# Design review: a nanobody against a bacterial GST N-terminal domain-containing protein

The site on this bacterial GST N-terminal domain-containing protein posed a mixed chemical problem. It centred on a helix where acidic side chains lay beside aliphatic ones, so a binder had to cover nonpolar surface without stranding carboxylates away from water or polar partners.

Target sequence: MADLELELYFYPECGFSKSVLNTIQNLSIADRIVLKDIRQNLEFEDELIALCGDSTVPTLTVNGEIMHESEAIKRFLVDQFLD

Starting nanobody: QVQLVESGGGLVQPGGSLRLSCVASGFTDDPGTYYGDGWFRQAPGKEREGLSRIYNKSNGGTSYSDSVKGRFTISRDNAKNTVYLQMNSLKPEDTAVYYCARVRIDRITKTPVYYWGQGTQVTVSS

Here is the predicted structure of the unmutated complex.
Amino acid sequence: MADLELELYFYPECGFSKSVLNTIQNLSIADRIVLKDIRQNLEFEDELIALCGDSTVPTLTVNGEIMHESEAIKRFLVDQFLD
Amino acid sequence: QVQLVESGGGLVQPGGSLRLSCVASGFTDDPGTYYGDGWFRQAPGKEREGLSRIYNKSNGGTSYSDSVKGRFTISRDNAKNTVYLQMNSLKPEDTAVYYCARVRIDRITKTPVYYWGQGTQVTVSS
């Protein structure tokens, strides 16, 4: 089973981001995900724009591949980490 | 050949103001190139912190980090190829080397490419 490189682009006031962050907390996987607050460090916003063409959050990268939509992100995380 | 040169740093008392300038030269802009000009700072023993960015394709669209929002204002004079950072209500924790940077989106690698200035010291002290 390969290790996943997971990065989440977010900002705390975004409701969809909060939903993903709650899932991360409930699964106890904060140690497995690099959290990138795009409003705390603008280098993270630059990275997201380069990857996606805009700064829409939440966005998860999975080994560098883009996953949009909070519901899809939550399903993925539950599938990978529940059990 | 590309250069970003900061100026305007110095010593200022708490509560004071400074205006930093950054002059860009030597850049060859392709049509449609998306870039931002911005300000960063680094205090001794701390990670570099991105403070503000102004975009080339918006009506002065700007971003601010939460650490400076409300106190710092970024602006641009396209005729002079110059970006400014107006810093008000300065605090001792704002003491750092301030860097101007241009970020360009590399269309092939989908990565940001940074061009950095040399930095200008800002010291906020009694």

Numbering is sequential along each chain and follows no antibody scheme. All structures and binding changes came from a computational assessment of predicted interfaces, and none was measured.

At the start, the nanobody's framework met target Arg39, Leu42, Glu43 and Glu45, while its CDR loops covered Asp46, Glu47, Ile49 and Ala50. Each step mutated the best nanobody so far, called the reference.

## 1. Ile105 to Leu and Thr111 to Phe

In CDR3, Ile105 rested against target Ile49 and Ala50, and Thr111 grazed Ala50. Applied to the reference, the pair was predicted to disfavor binding. No reliable pose emerged, so the altered branching at 105 could not be separated from the added bulk at 111.

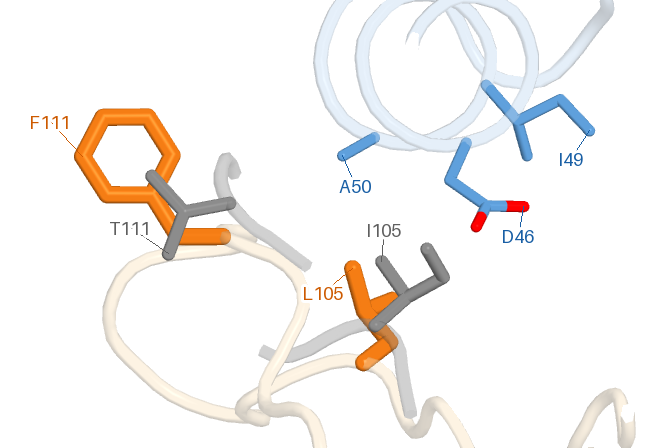
Ile105 to Leu and Thr111 to Phe on the earlier pose, with old side chains gray, new ones orange and target Asp46, Ile49 and Ala50 blue. Here and below, any dashes link polar atoms that lie close in one sampled model; the text counts only contacts that most of the models share.

## 2. Tyr55 to Asn and Thr111 to Phe

Tyr55 in CDR2 lay against target Ile49, and Thr111 sat at the edge of target Ala50. These mutations were likely detrimental to modelled binding. The complex could not be placed confidently, though losing aromatic cover over Ile49 was a plausible cost.

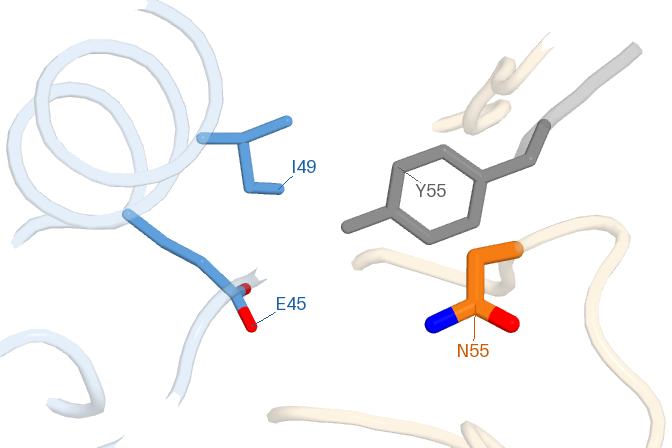
Tyr55 to Asn beside target Glu45 and Ile49.

## 3. Tyr55 to Asn and Tyr114 to Glu

Tyr55 covered target Ile49, while Tyr114 in CDR3 leaned on target Asp46 and hydrogen-bonded to it. The combination was computed to be unfavorable for binding. Its geometry was uncertain, but glutamate would have replaced a hydrogen-bond donor with a like charge beside Asp46.

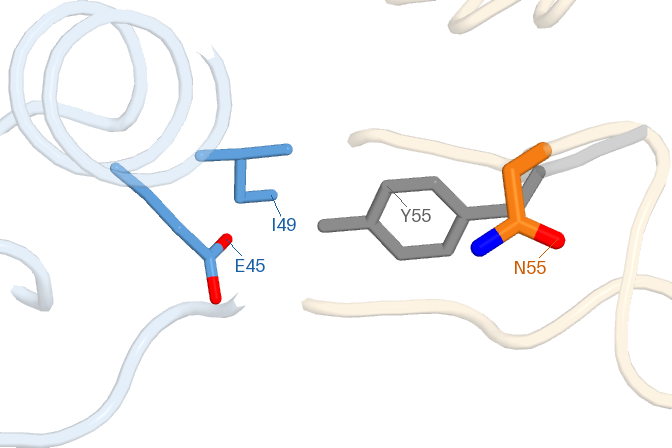
Tyr55 to Asn on the earlier pose, with target Glu45 and Ile49.

## 4. Val103 to Ala and Thr111 to Val

Val103 in CDR3 contacted target Asp46, and Thr111 brushed target Ala50. Together, the mutations disfavored predicted binding. There was no dependable pose, although alanine may have left a gap beside Asp46.

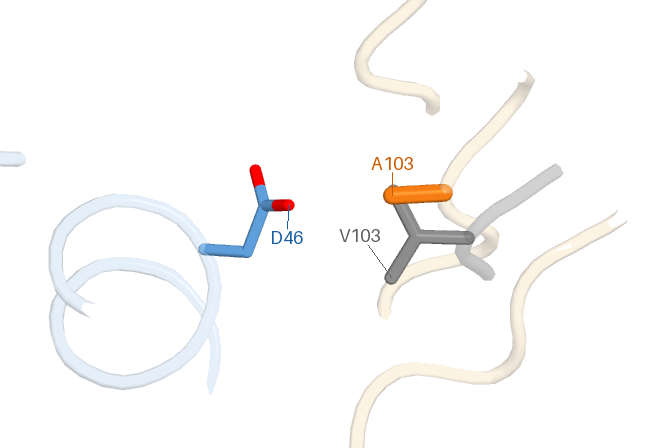
Val103 to Ala beside target Asp46.

## 5. Val103 to Asn

Here Val103, next to target Asp46, changed alone. Relative to the reference, asparagine was expected to be detrimental to binding. No trustworthy structure resulted, but a preference for nonpolar bulk at 103 would fit both this step and step 4.

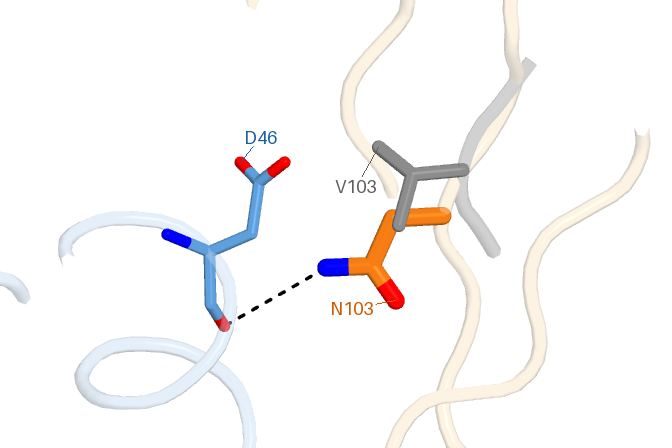
Val103 to Asn beside target Asp46.

## 6. Gly32 to Asp

Gly32 in CDR1 had no persistent contact with the target. Its mutation was predicted to be favorable for binding, and the variant became the reference. Asp32 made no lasting contact either, so the contacts did not explain the gain.

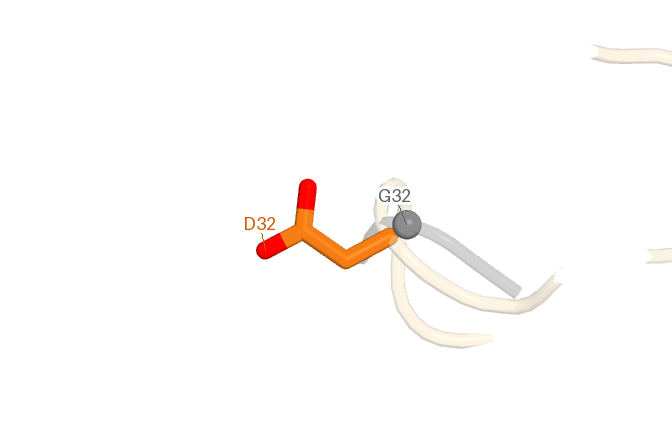
Gly32 to Asp, with no target residue near enough to draw.

## 7. Ile105 to Tyr and Pro112 to Tyr

Within CDR3, Ile105 now rested on target Ala50, and Pro112 on target Asp46 and Glu47. Introducing both tyrosines strongly disfavored modelled binding. No convincing pose was found. The rings may have crowded the helix, or the loop may have needed proline's rigidity.

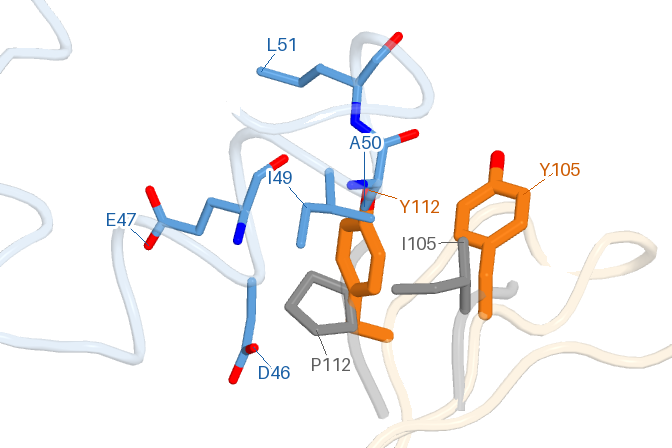
Pro112 to Tyr and Ile105 to Tyr on the earlier pose, with target Asp46, Glu47, Ile49, Ala50 and Leu51.

## 8. Arg107 to Trp and Lys110 to Arg

In CDR3, Arg107 had no consistent target partner, and Lys110 lay against target Leu51. The pair was likely beneficial for predicted binding and was carried forward. Trp107 settled on target Ala50 and Gly53, while Arg110 kept the Leu51 contact. A broad ring suits the surface over such small residues and may have supplied the gain, although neither mutation was tested alone.

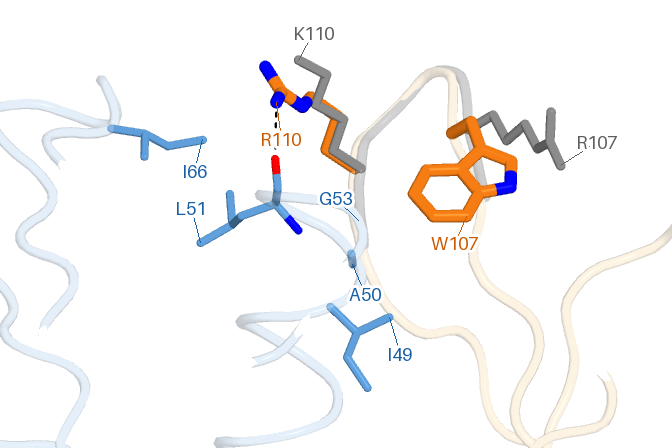
Lys110 to Arg and Arg107 to Trp, with target Ile49, Ala50, Leu51, Gly53 and Ile66.

## 9. Gly36 to Ala and Thr111 to Arg

Gly36 in CDR1 had no stable target contact, and Thr111 skimmed target Ala50. The mutations were computed to be highly unfavorable for binding. No reliable pose was available to show why.

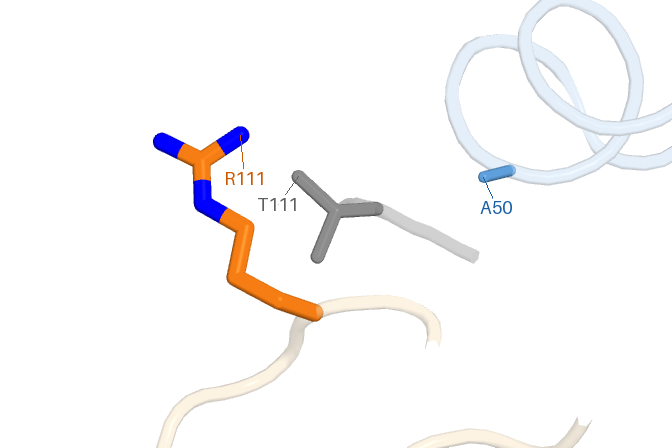
Thr111 to Arg on the earlier pose, with target Ala50.

## 10. Asp29 to Phe and Thr111 to Arg

Asp29 in CDR1 lacked a regular target partner, and Thr111 still grazed target Ala50. Applied to the reference, this pair favored predicted binding, and both mutations were kept.

Phe29 made no persistent contact, and Arg111 only brushed Ala50. Elsewhere, binder Tyr35 replaced Tyr34 against target Ile49. Binder Arg53 lost a salt bridge to target Glu45, and binder Tyr55 lost a hydrogen bond to target Asp46. These shifts did not clearly explain the gain, though a more positive binder might suit an acidic site. The result cast suspicion on Gly36 to Ala in step 9.

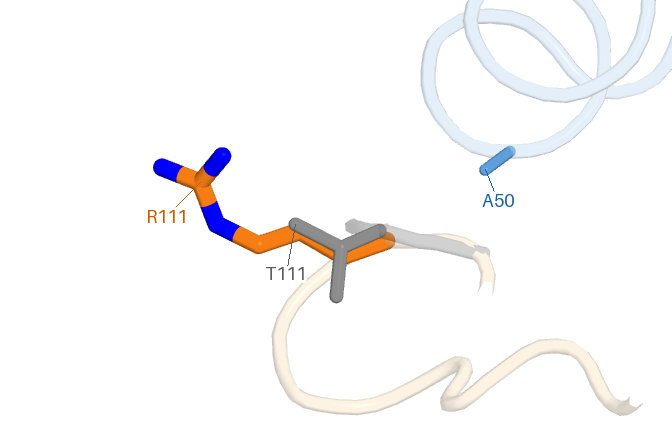
Thr111 to Arg beside target Ala50.

## 11. Ile105 to Gly and Arg111 to Ala

Ile105 sat against target Ala50, which Arg111 touched lightly. Shortening both was expected to be severely detrimental to binding. The pose was unresolved, but glycine would have removed nonpolar contact and may have loosened CDR3.

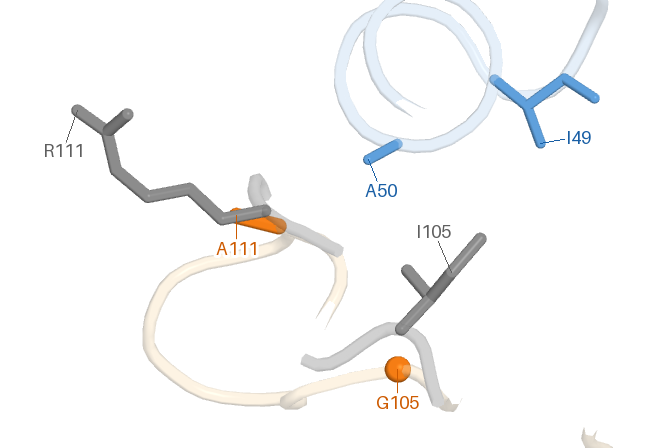
Ile105 to Gly and Arg111 to Ala on the earlier pose, with target Ile49 and Ala50.

## 12. Tyr35 to Phe and Arg53 to Gly

Tyr35 in CDR1 covered target Ile49, and Arg53 in CDR2 formed a salt bridge with target Asp46. The pair was very unfavorable for modelled binding and gave no credible pose. Losing the salt bridge seemed a likelier cause than losing the tyrosine hydroxyl, but the two were not separated.

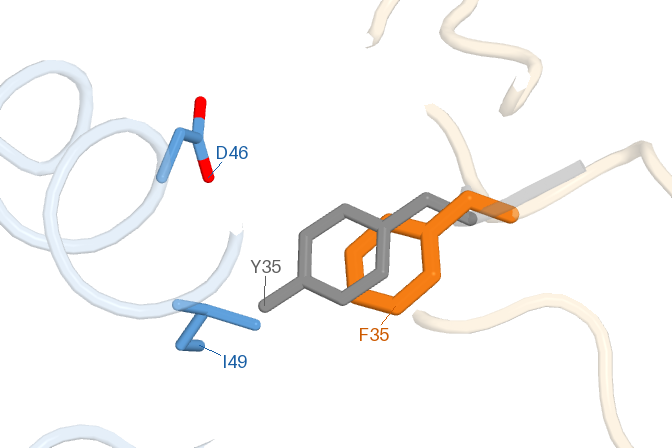
Tyr35 to Phe on the earlier pose, with target Asp46 and Ile49.

## 13. Arg110 to Gln and Tyr114 to Thr

Arg110 lay along target Leu51, and Tyr114 both touched and hydrogen-bonded to target Asp46. These mutations were predicted to disfavor binding sharply. The arrangement remained uncertain, although threonine was probably too short to reach Asp46, and glutamine removed a positive charge.

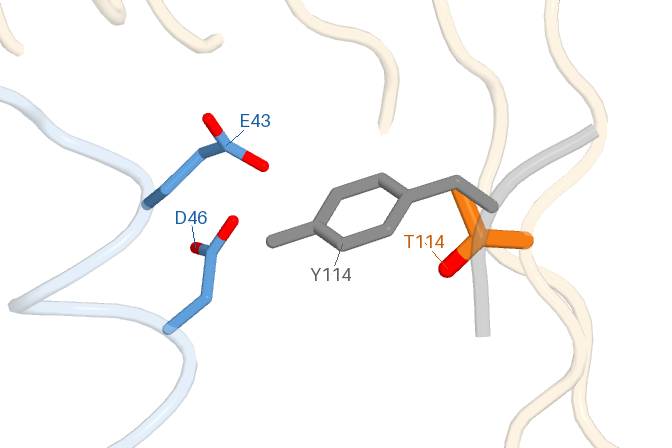
Tyr114 to Thr on the earlier pose, with target Glu43 and Asp46.

## 14. Ile105 to Tyr

Ile105, resting on target Ala50, changed alone. Tyrosine was likely neutral for predicted binding, and the reference stayed as it was. Tyr105 spanned target Asp46, Ile49 and Ala50 and hydrogen-bonded to Asp46. Binder Tyr34 and Tyr55 took over from Tyr35 at target Ile49, and Tyr55 gained a hydrogen bond to target Glu45. Position 105 apparently had room for a ring, which pointed toward Pro112 to Tyr as the trouble in step 7, albeit on an earlier reference.

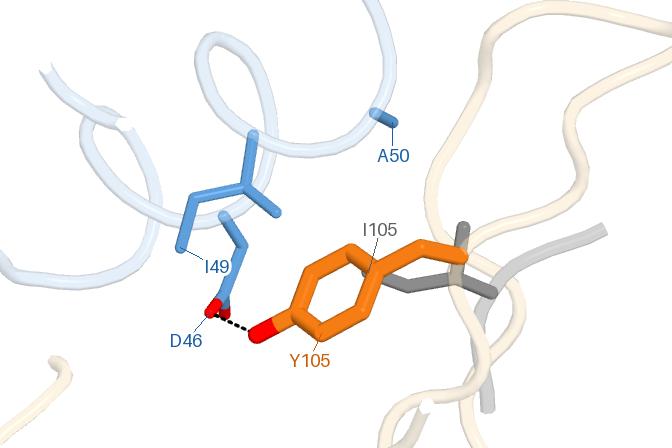
Ile105 to Tyr beside target Asp46, Ile49 and Ala50.

## 15. Tyr35 to Leu and Arg110 to Lys

Tyr35 contacted target Ile49, and Arg110 contacted target Leu51. The combination was computed to be strongly unfavorable for binding.

Leu35 reached target Asp46, Ile49 and Ala50, but Lys110 only skimmed Ala50 and Leu51. Binder Tyr55 and Ser63 gained hydrogen bonds to target Glu45, and Tyr55 met Ile49. Meanwhile, framework Arg48 and Gly50 lost backbone hydrogen bonds with target Asn41 and Leu42, respectively. That anchoring may have been worth more than the new contacts.

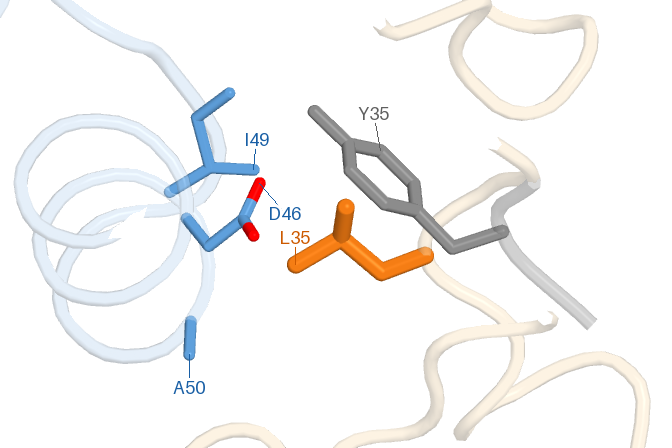
Tyr35 to Leu beside target Asp46, Ile49 and Ala50.

## 16. Arg53 to Tyr and Ile105 to Tyr

Arg53 paired with target Asp46, and Ile105 met target Ala50. Applied to the reference, the mutations heavily disfavored modelled binding, leaving no dependable pose. Since Tyr105 alone had been neutral, the change at 53 was the probable cause, consistent with a need for the salt bridge.

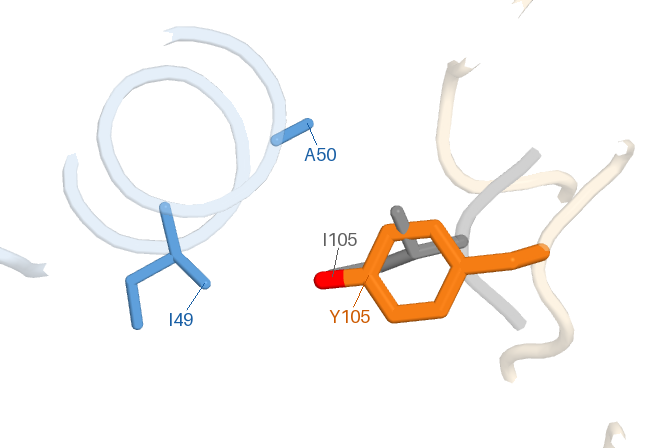
Ile105 to Tyr on the earlier pose, with target Ile49 and Ala50.

## 17. Val103 to Ile and Ile105 to Met

Val103 by now only grazed target Asp46, while Ile105 rested on target Ala50. The pair was expected to be beneficial for binding and was adopted. Ile103 still touched Asp46 lightly, whereas Met105 stretched across Asp46, Ile49 and Ala50. Binder Arg53 gained contact with target Leu42, and binder Trp107 with target Ile49 and Ala50. Flexible methionine may have followed the helix more closely, but its contribution was not isolated.

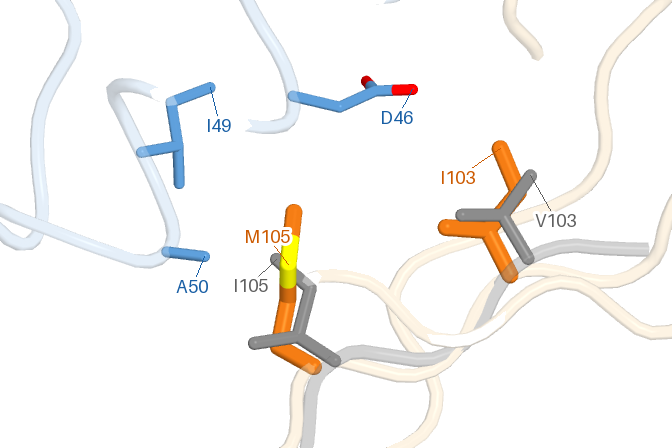
Ile105 to Met and Val103 to Ile, with target Asp46, Ile49 and Ala50.

## The resulting design

The best design overall came from step 17: QVQLVESGGGLVQPGGSLRLSCVASGFTFDPDTYYGDGWFRQAPGKEREGLSRIYNKSNGGTSYSDSVKGRFTISRDNAKNTVYLQMNSLKPEDTAVYYCARIRMDWITRRPVYYWGQGTQVTVSS

It carried Asp29 to Phe, Gly32 to Asp, Val103 to Ile, Ile105 to Met, Arg107 to Trp, Lys110 to Arg and Thr111 to Arg. Its predicted binding was far better than that of the starting nanobody, with moderate confidence in the interface.

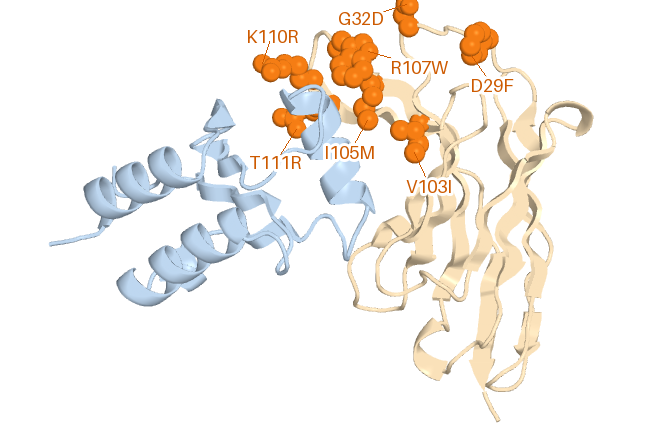
The whole final complex, with the target pale blue, the binder pale orange and side chains that differ from the start as orange spheres.

## What this target wants from a binder

The predictions favored surrounding target Asp46 with an arginine at binder position 53 for a salt bridge, a tyrosine at 114 for a hydrogen bond, and a proline at 112 that also lay against target Glu47. In the framework, which was never mutated, Phe40 and Arg48 engaged target Glu43, while Arg48, Gly50 and Asp66 made backbone hydrogen bonds along target Arg39, Asn41 and Leu42.

Over target Ile49 and Ala50, the favored design placed large, mostly nonpolar side chains in Tyr35, Met105 and Trp107. Binder Arg110 covered target Leu51 and hydrogen-bonded to its backbone, and position 103 appeared to suit valine or isoleucine.

The predictions argued against asparagine at binder position 103 and against replacing Arg53. On the weaker evidence of paired mutations, they also discouraged glycine at 105 and changes to binder Tyr35, Gly36, Tyr55, Pro112 or Tyr114. Extra side-chain contacts did not by themselves ensure better predicted binding, particularly when framework hydrogen bonds were lost.